# Reading an antibody interface with ribosomal protein uL29

The target is large ribosomal subunit protein uL29 from Buchnera aphidicola: MHNITQYDTSKQDLKKKLLELLQEQLNMRLQLASGKLKKTHIMKKIRKEIARIKTVLTDRINNT

The starting binder is an antibody Fv: VH: QVELVQSGAEVKKPGESLKISCKGSGYPFAFYWIGWVRQAPGKGLEWMGEIIPFDSDIEYSPSFQGQVTISADKSISTAYLQWSSLKASDTAMYYCARKQSVLRPLDYWGQGTLVTVSS VL: DIALTQPASVSGSPGQSITISCTGTSSDVMEGNILSWYQQHPGKAPKLMIYEYSKRPSGVSNRFSGSKSGNTASLTISGLQAEDEADYYCSSLDYYRLIWVFGGGTKLTVL

Every structure and binding outcome here is a computational prediction, and none comes from an assay. Binder residues carry HC or LC for heavy or light chain, and unprefixed residues are the target's. Numbering runs sequentially along each chain, following no antibody scheme.

The site is mostly helical. Hydrophobic residues such as Leu21, Met28 and Ile42 lie among charged ones, including Lys17, Glu24, Lys45, Glu49 and Arg52, and a lysine-rich loop contributes Lys36 to Lys39. Each step is compared with the template, the best design so far.

## Step 1. HC 31, 33 and 52

Does mutating HC Phe31 to Tyr, HC Trp33 to Leu and HC Ile52 to Leu weaken binding? Yes, predicted binding falls sharply.

In the template's CDR-H1, HC Phe31 lies against Leu14, Arg52 and Val56, while HC Trp33 touches Lys45 and hydrogen-bonds to Glu49. In CDR-H2, HC Ile52 rests on Arg52. Leucine cannot reproduce tryptophan's side-chain hydrogen bond, but the variant cannot be placed reliably on the target, so the cause stays open.

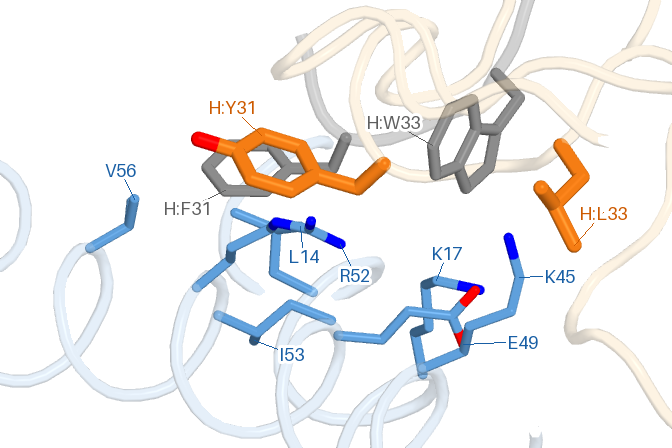
HC Phe31 to Tyr and HC Trp33 to Leu, with old side chains gray, new ones orange, and target residues including Leu14, Lys45 and Glu49 blue. Only one of the repeated predictions is pictured each time, with dashes for its possible hydrogen bonds; a bond that most other predictions lack is treated as absent in the text.

## Step 2. LC 96

Which binds more tightly, the LC Tyr96 to His variant or the template? Neither: they look equivalent in the prediction, and the template stays.

Either ring at this CDR-L3 position meets Lys39. A backbone hydrogen bond to His41 disappears while HC Trp33 gains packing against Glu49, possibly an even trade.

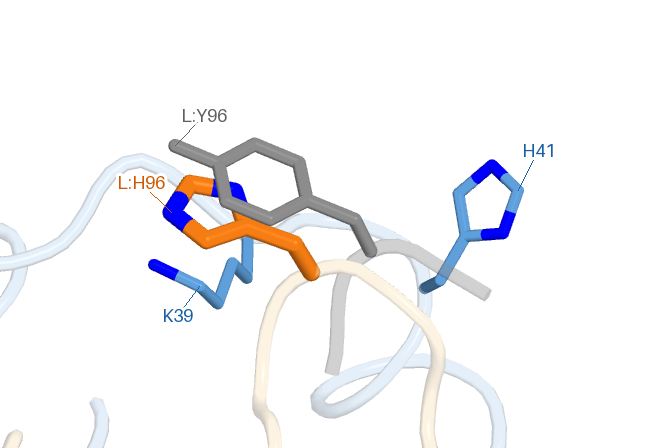
LC Tyr96 to His, with Lys39 and His41.

## Step 3. LC 95

Does LC Tyr95 to Ile make the binder stickier? Yes, it is predicted to be stickier, and it becomes the template.

Isoleucine keeps this CDR-L3 position against Leu37 and Ile42, while its backbone hydrogen bond moves from His41 to Thr40. Next door, LC Tyr96 leaves Lys39 and bonds to the backbone of Lys38. A compact, branched side chain may let the loop settle better on this hydrophobic patch.

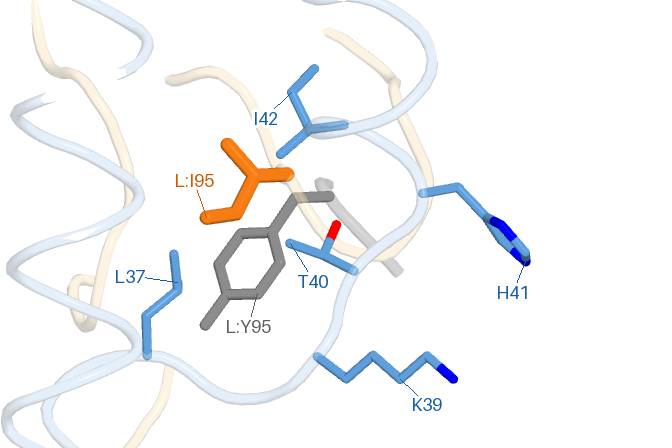
LC Tyr95 to Ile, with Leu37, Thr40, His41 and Ile42.

## Step 4. HC 31 and 101, LC 32

How do HC Phe31 to Ile, HC Ser101 to Thr and LC Gly32 to Arg change affinity? They are predicted to raise it, and all three join the template.

HC Ile31 keeps Leu14 and trades Arg52 and Val56 for packing against Lys17. In CDR-H3, HC Thr101 retains serine's hydrogen bond to Glu24 and, with an extra methyl group, also presses against that residue. In CDR-L1, where glycine hardly reaches the target, LC Arg32 lies along Leu37 and bonds to the Lys36 backbone. Any of these could contribute.

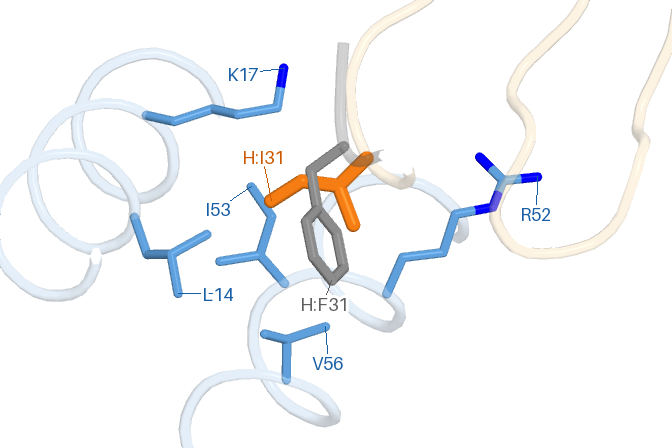
HC Phe31 to Ile, with Leu14, Lys17, Arg52 and Val56.

## Step 5. HC 31 and 101, LC 95

Would you call HC Ile31 to Tyr, HC Thr101 to Tyr and LC Ile95 to Phe a gain or a loss? The prediction is a heavy loss.

HC Tyr101 still touches Leu21 but loses the hydrogen bond to Glu24. HC Tyr31 exchanges packing against Lys17 for Val56. LC Phe95 adds contact with Leu37 but forfeits its backbone bond to Thr40. Together, the rings may be too bulky to preserve the polar contacts.

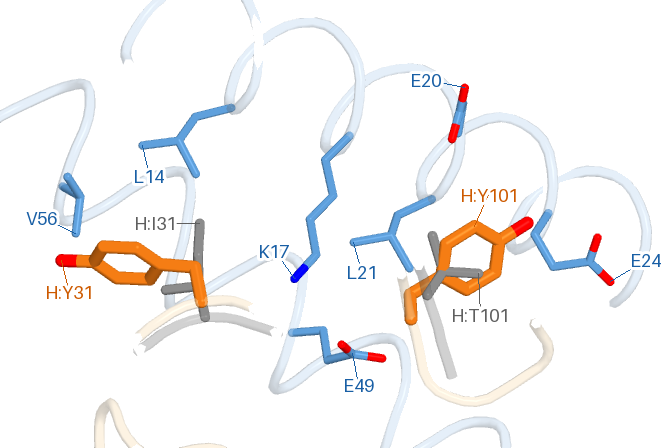
HC Ile31 to Tyr and HC Thr101 to Tyr, with Leu14, Lys17, Leu21 and Glu24.

## Step 6. HC 33 and 52, LC 32

Do HC Trp33 to Ile, HC Ile52 to Glu and LC Arg32 to Ser weaken binding? Yes, and the computed drop is large.

HC Ile33 loses tryptophan's hold on Lys45 and Glu49, and LC Ser32 lets go of Lys36 and Leu37. HC Glu52 forms a salt bridge with Arg52 but also sits near the negative Glu49. Repulsion and lost contacts plausibly outweigh the bridge: a new charge has to suit all its neighbors.

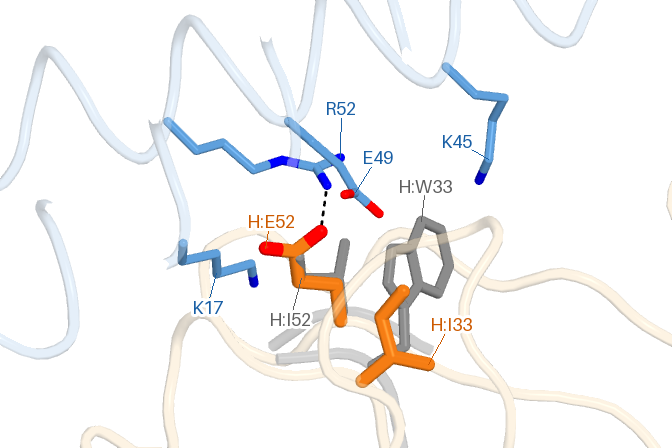
HC Ile52 to Glu and HC Trp33 to Ile, with Lys45, Glu49 and Arg52.

## Step 7. HC 100 and 102, LC 98

Take HC Gln100 to Glu, HC Val102 to Pro and LC Leu98 to Gly: does variant or template bind more tightly? The template does, by prediction.

In CDR-H3, HC Gln100 hydrogen-bonds to Glu20, whereas glutamate confronts it with a like charge. HC Pro102, lacking an amide hydrogen, loses valine's backbone bond to Glu49. In CDR-L3, LC Gly98 bonds to Lys45 through its backbone but surrenders packing against His41, Ile42 and Lys45. The charge clash is a plausible cause, though it is not isolated.

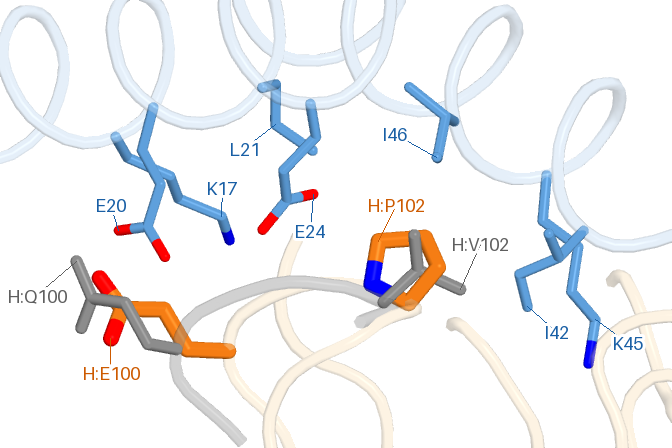
HC Val102 to Pro and HC Gln100 to Glu, with Lys17, Glu20, Lys45 and Ile46.

## Step 8. HC 28, 32 and 57

Do HC Pro28 to Ile, HC Tyr32 to Phe and HC Asp57 to Ile make the binder stickier? No, it is modelled as about equally sticky, so the template stands.

In CDR-H1, HC Ile28 reaches Ser10 as well as Leu14, and HC Phe32 stays against Lys17. In CDR-H2, HC Ile57 gives up salt bridges to Lys48 and Arg52. Either those bridges are worth little, or gains such as HC Glu50 pairing with Lys45 compensate.

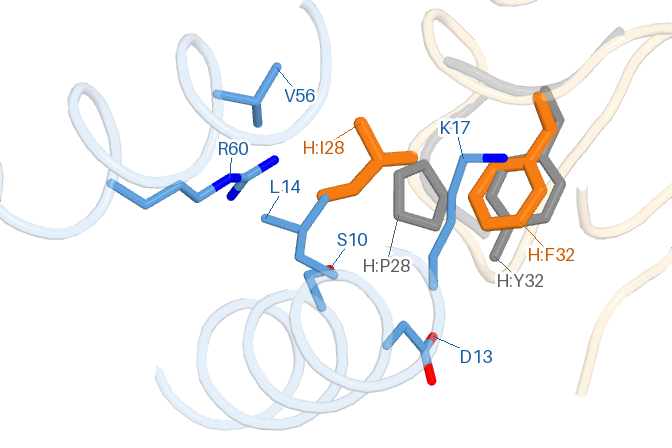
HC Pro28 to Ile and HC Tyr32 to Phe, with Ser10, Leu14 and Lys17.

## Step 9. HC 31, LC 96 and 98

How do HC Ile31 to Leu, LC Tyr96 to Val and LC Leu98 to Lys change affinity? They leave predicted affinity about level, and none is kept.

HC Leu31 picks up Arg52 and Val56. LC Val96 loses tyrosine's contacts with Leu37, Lys38 and Thr40, while LC Lys98 keeps His41 and Ile42 but leaves Lys45. The gains and losses may cancel.

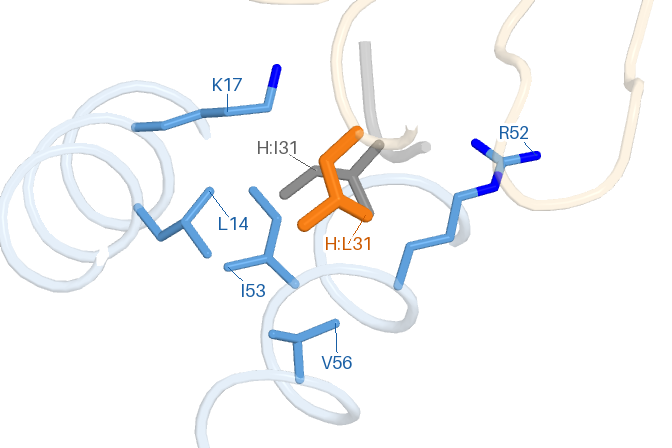
HC Ile31 to Leu, with Leu14, Lys17, Arg52 and Val56.

## Step 10. HC 104, LC 96 and 98

In your view, are HC Arg104 to Lys, LC Tyr96 to Asp and LC Leu98 to Ala a gain or a loss? They are a predicted gain, and this variant becomes the template.

In CDR-H3, HC Lys104 makes a salt bridge with Glu24, which the template's arginine only grazes. LC Asp96 keeps a hydrogen bond to the Lys38 backbone and adds one to that of Lys39; a carboxylate plausibly suits this positive loop. LC Ala98 sheds leucine's packing, perhaps making room as HC Glu59 engages His41 and HC Glu50 pairs with Lys45. The credit belongs to the set.

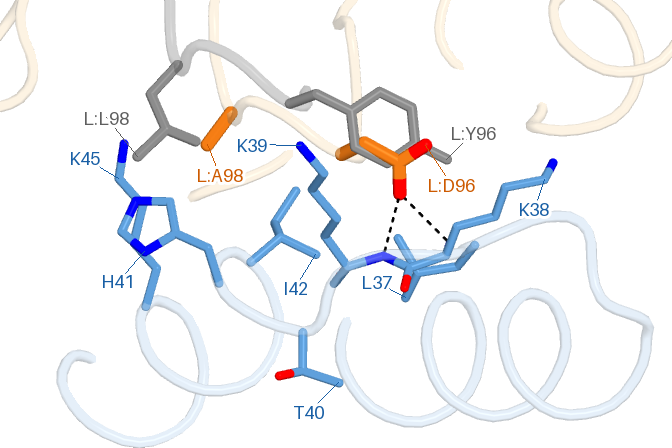
LC Tyr96 to Asp and LC Leu98 to Ala, with Lys38, Lys39, His41 and Lys45.

## Step 11. LC 31

Does LC Glu31 to Ala weaken binding? No, predicted binding looks unaffected, and the template keeps its glutamate.

The mutation removes a CDR-L1 salt bridge to Lys36. Such a pair on a loop may contribute little, since water can satisfy both charges when they part.

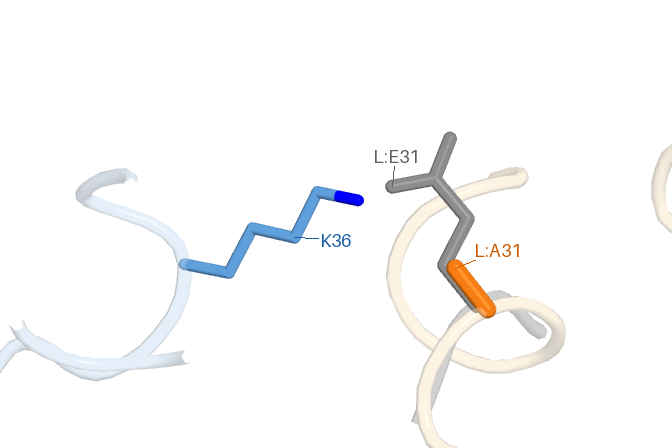
LC Glu31 to Ala, with Lys36.

## Step 12. HC 102

Compare HC Val102 to Pro with the template: which binds more tightly? Neither is predicted to lead, so valine stays.

Proline keeps Ile46 but loses contact with Ile42, Lys45 and Glu49, along with a backbone bond to Glu24. The contacts do not explain this tolerance. It hints that the other mutations drive the loss in step 7, although the template differs.

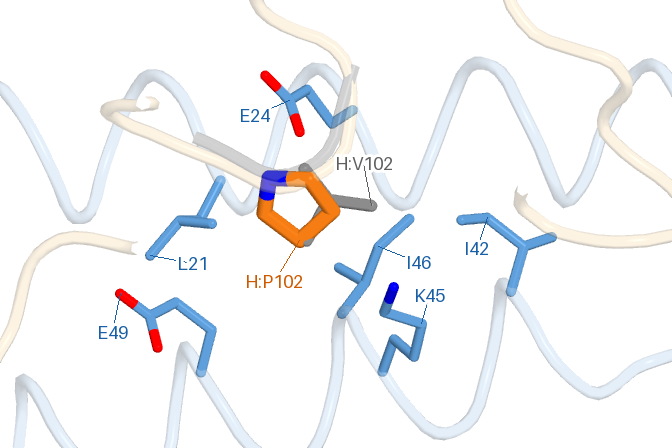
HC Val102 to Pro, with Glu24, Ile42, Ile46 and Glu49.

## Step 13. HC 31, 32 and 52

Do HC Ile31 to Thr, HC Tyr32 to Glu and HC Ile52 to His make the binder stickier? No, it is expected to be less sticky.

HC Thr31 retains the backbone bond to Lys17 but stops packing against Lys17 and Ile53. HC Glu32 turns a glancing contact with Lys17 into a salt bridge, and HC His52 still meets Arg52. Replacing the hydrophobic isoleucines may cost more than the bridge returns.

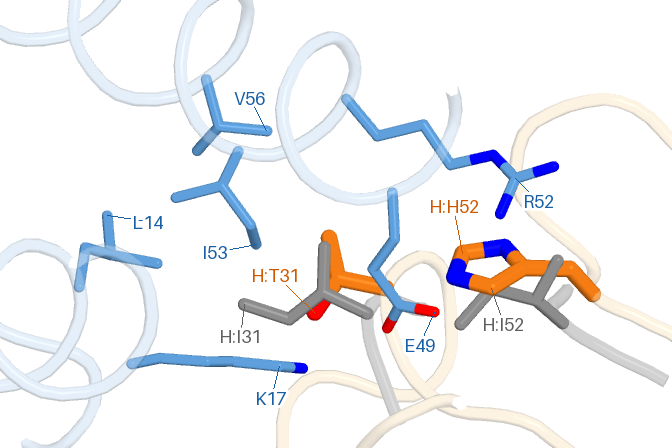
HC Ile31 to Thr and HC Ile52 to His, with Lys17, Arg52 and Ile53.

## Step 14. LC 32, 95 and 96

What do LC Arg32 to Gly, LC Ile95 to Leu and LC Asp96 to Ser do to affinity? They lower it in the prediction.

LC Gly32 preserves a backbone bond to Asn27, though its neighbors lose Lys36. LC Leu95 holds Met28 and Leu37 but drops Gln31. LC Ser96 loses aspartate's bonds to the Lys38 and Lys39 backbone. A looser grip on the target's loop seems a likely explanation.

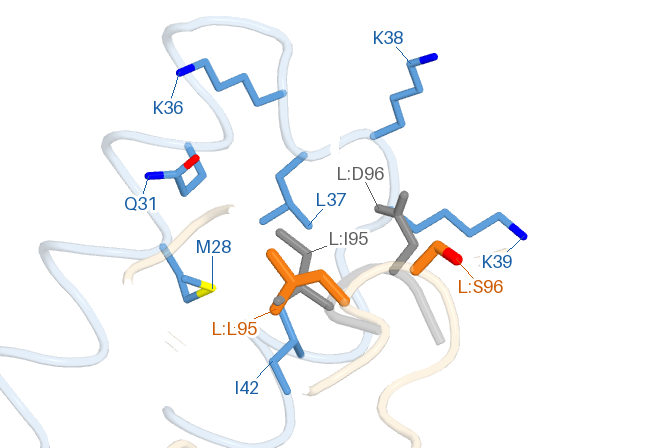
LC Ile95 to Leu and LC Asp96 to Ser, with Met28, Gln31, Lys38 and Lys39.

## Step 15. HC 52 and 102, LC 31

Would you judge HC Ile52 to Trp, HC Val102 to Met and LC Glu31 to Ser a gain or a loss? As computed, they are a severe loss.

HC Trp52 reaches Ile53 as well as Arg52, but HC Phe54 comes off Arg52 and HC Trp33 off Lys45. HC Met102 loses Glu49 and the backbone bond to Glu24. LC Ser31 breaks the Lys36 bridge, which looks dispensable in step 11, so crowding by the larger HC side chains is the likelier cause.

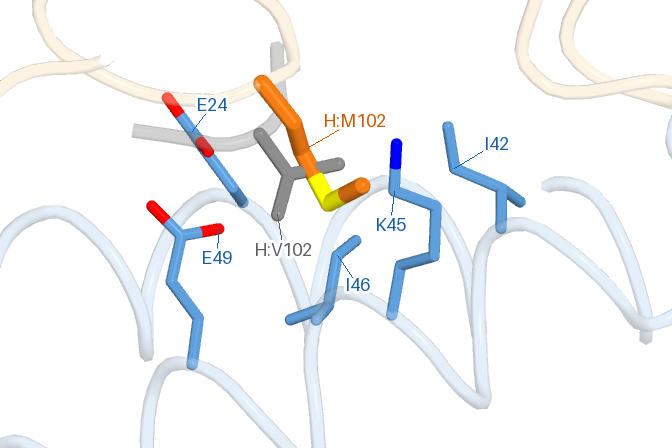
HC Val102 to Met, with Glu24, Ile42, Lys45 and Ile46.

## What the target wants

The best design is the template from step 10, which combines the mutations of steps 3, 4 and 10 and is predicted to bind far better than the start.

Its sequence is: VH: QVELVQSGAEVKKPGESLKISCKGSGYPFAIYWIGWVRQAPGKGLEWMGEIIPFDSDIEYSPSFQGQVTISADKSISTAYLQWSSLKASDTAMYYCARKQTVLKPLDYWGQGTLVTVSS VL: DIALTQPASVSGSPGQSITISCTGTSSDVMERNILSWYQQHPGKAPKLMIYEYSKRPSGVSNRFSGSKSGNTASLTISGLQAEDEADYYCSSLDIDRAIWVFGGGTKLTVL

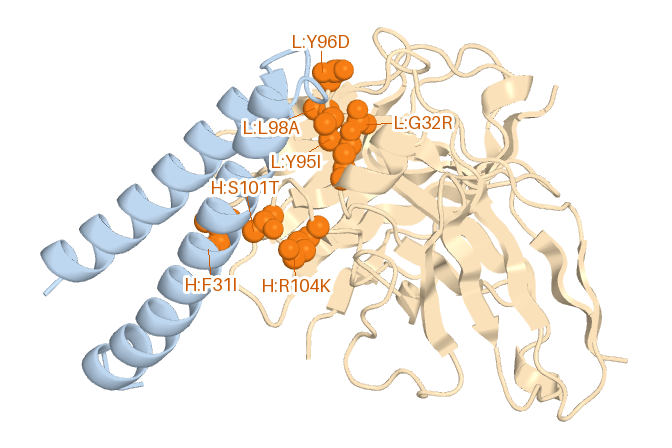
The final complex, with the target pale blue, the binder pale orange, and side chains that differ from the start as orange spheres.

Along the helices, the predictions favor compact hydrophobic side chains: HC Ile31 against Lys17 and Ile53, HC Ile52 against Arg52, and LC Ile95 against Met28 and Leu37. Only the last has its benefit shown in isolation. HC Trp33, HC Phe54, HC Val102 and HC Leu103 supply further packing.

They also favor well-matched polar partners: neutral HC Gln100 at Glu20, HC Thr101 and HC Lys104 at Glu24, and LC Asp96 at the lysine-rich loop, accompanied by LC Arg32 and a small LC Ala98. Acidic CDR-H2 residues face Lys45, Lys48 and Arg52, though salt bridges are not automatically valuable, as LC Glu31 shows.

The predictions disfavor combinations that put aromatic rings at HC 31, HC 101 and LC 95, replace HC Trp33 or HC Ile52, set an acid beside Glu20 or Glu49, or release the target's loop. Each warning comes from grouped mutations, so it applies most firmly to the combination tried.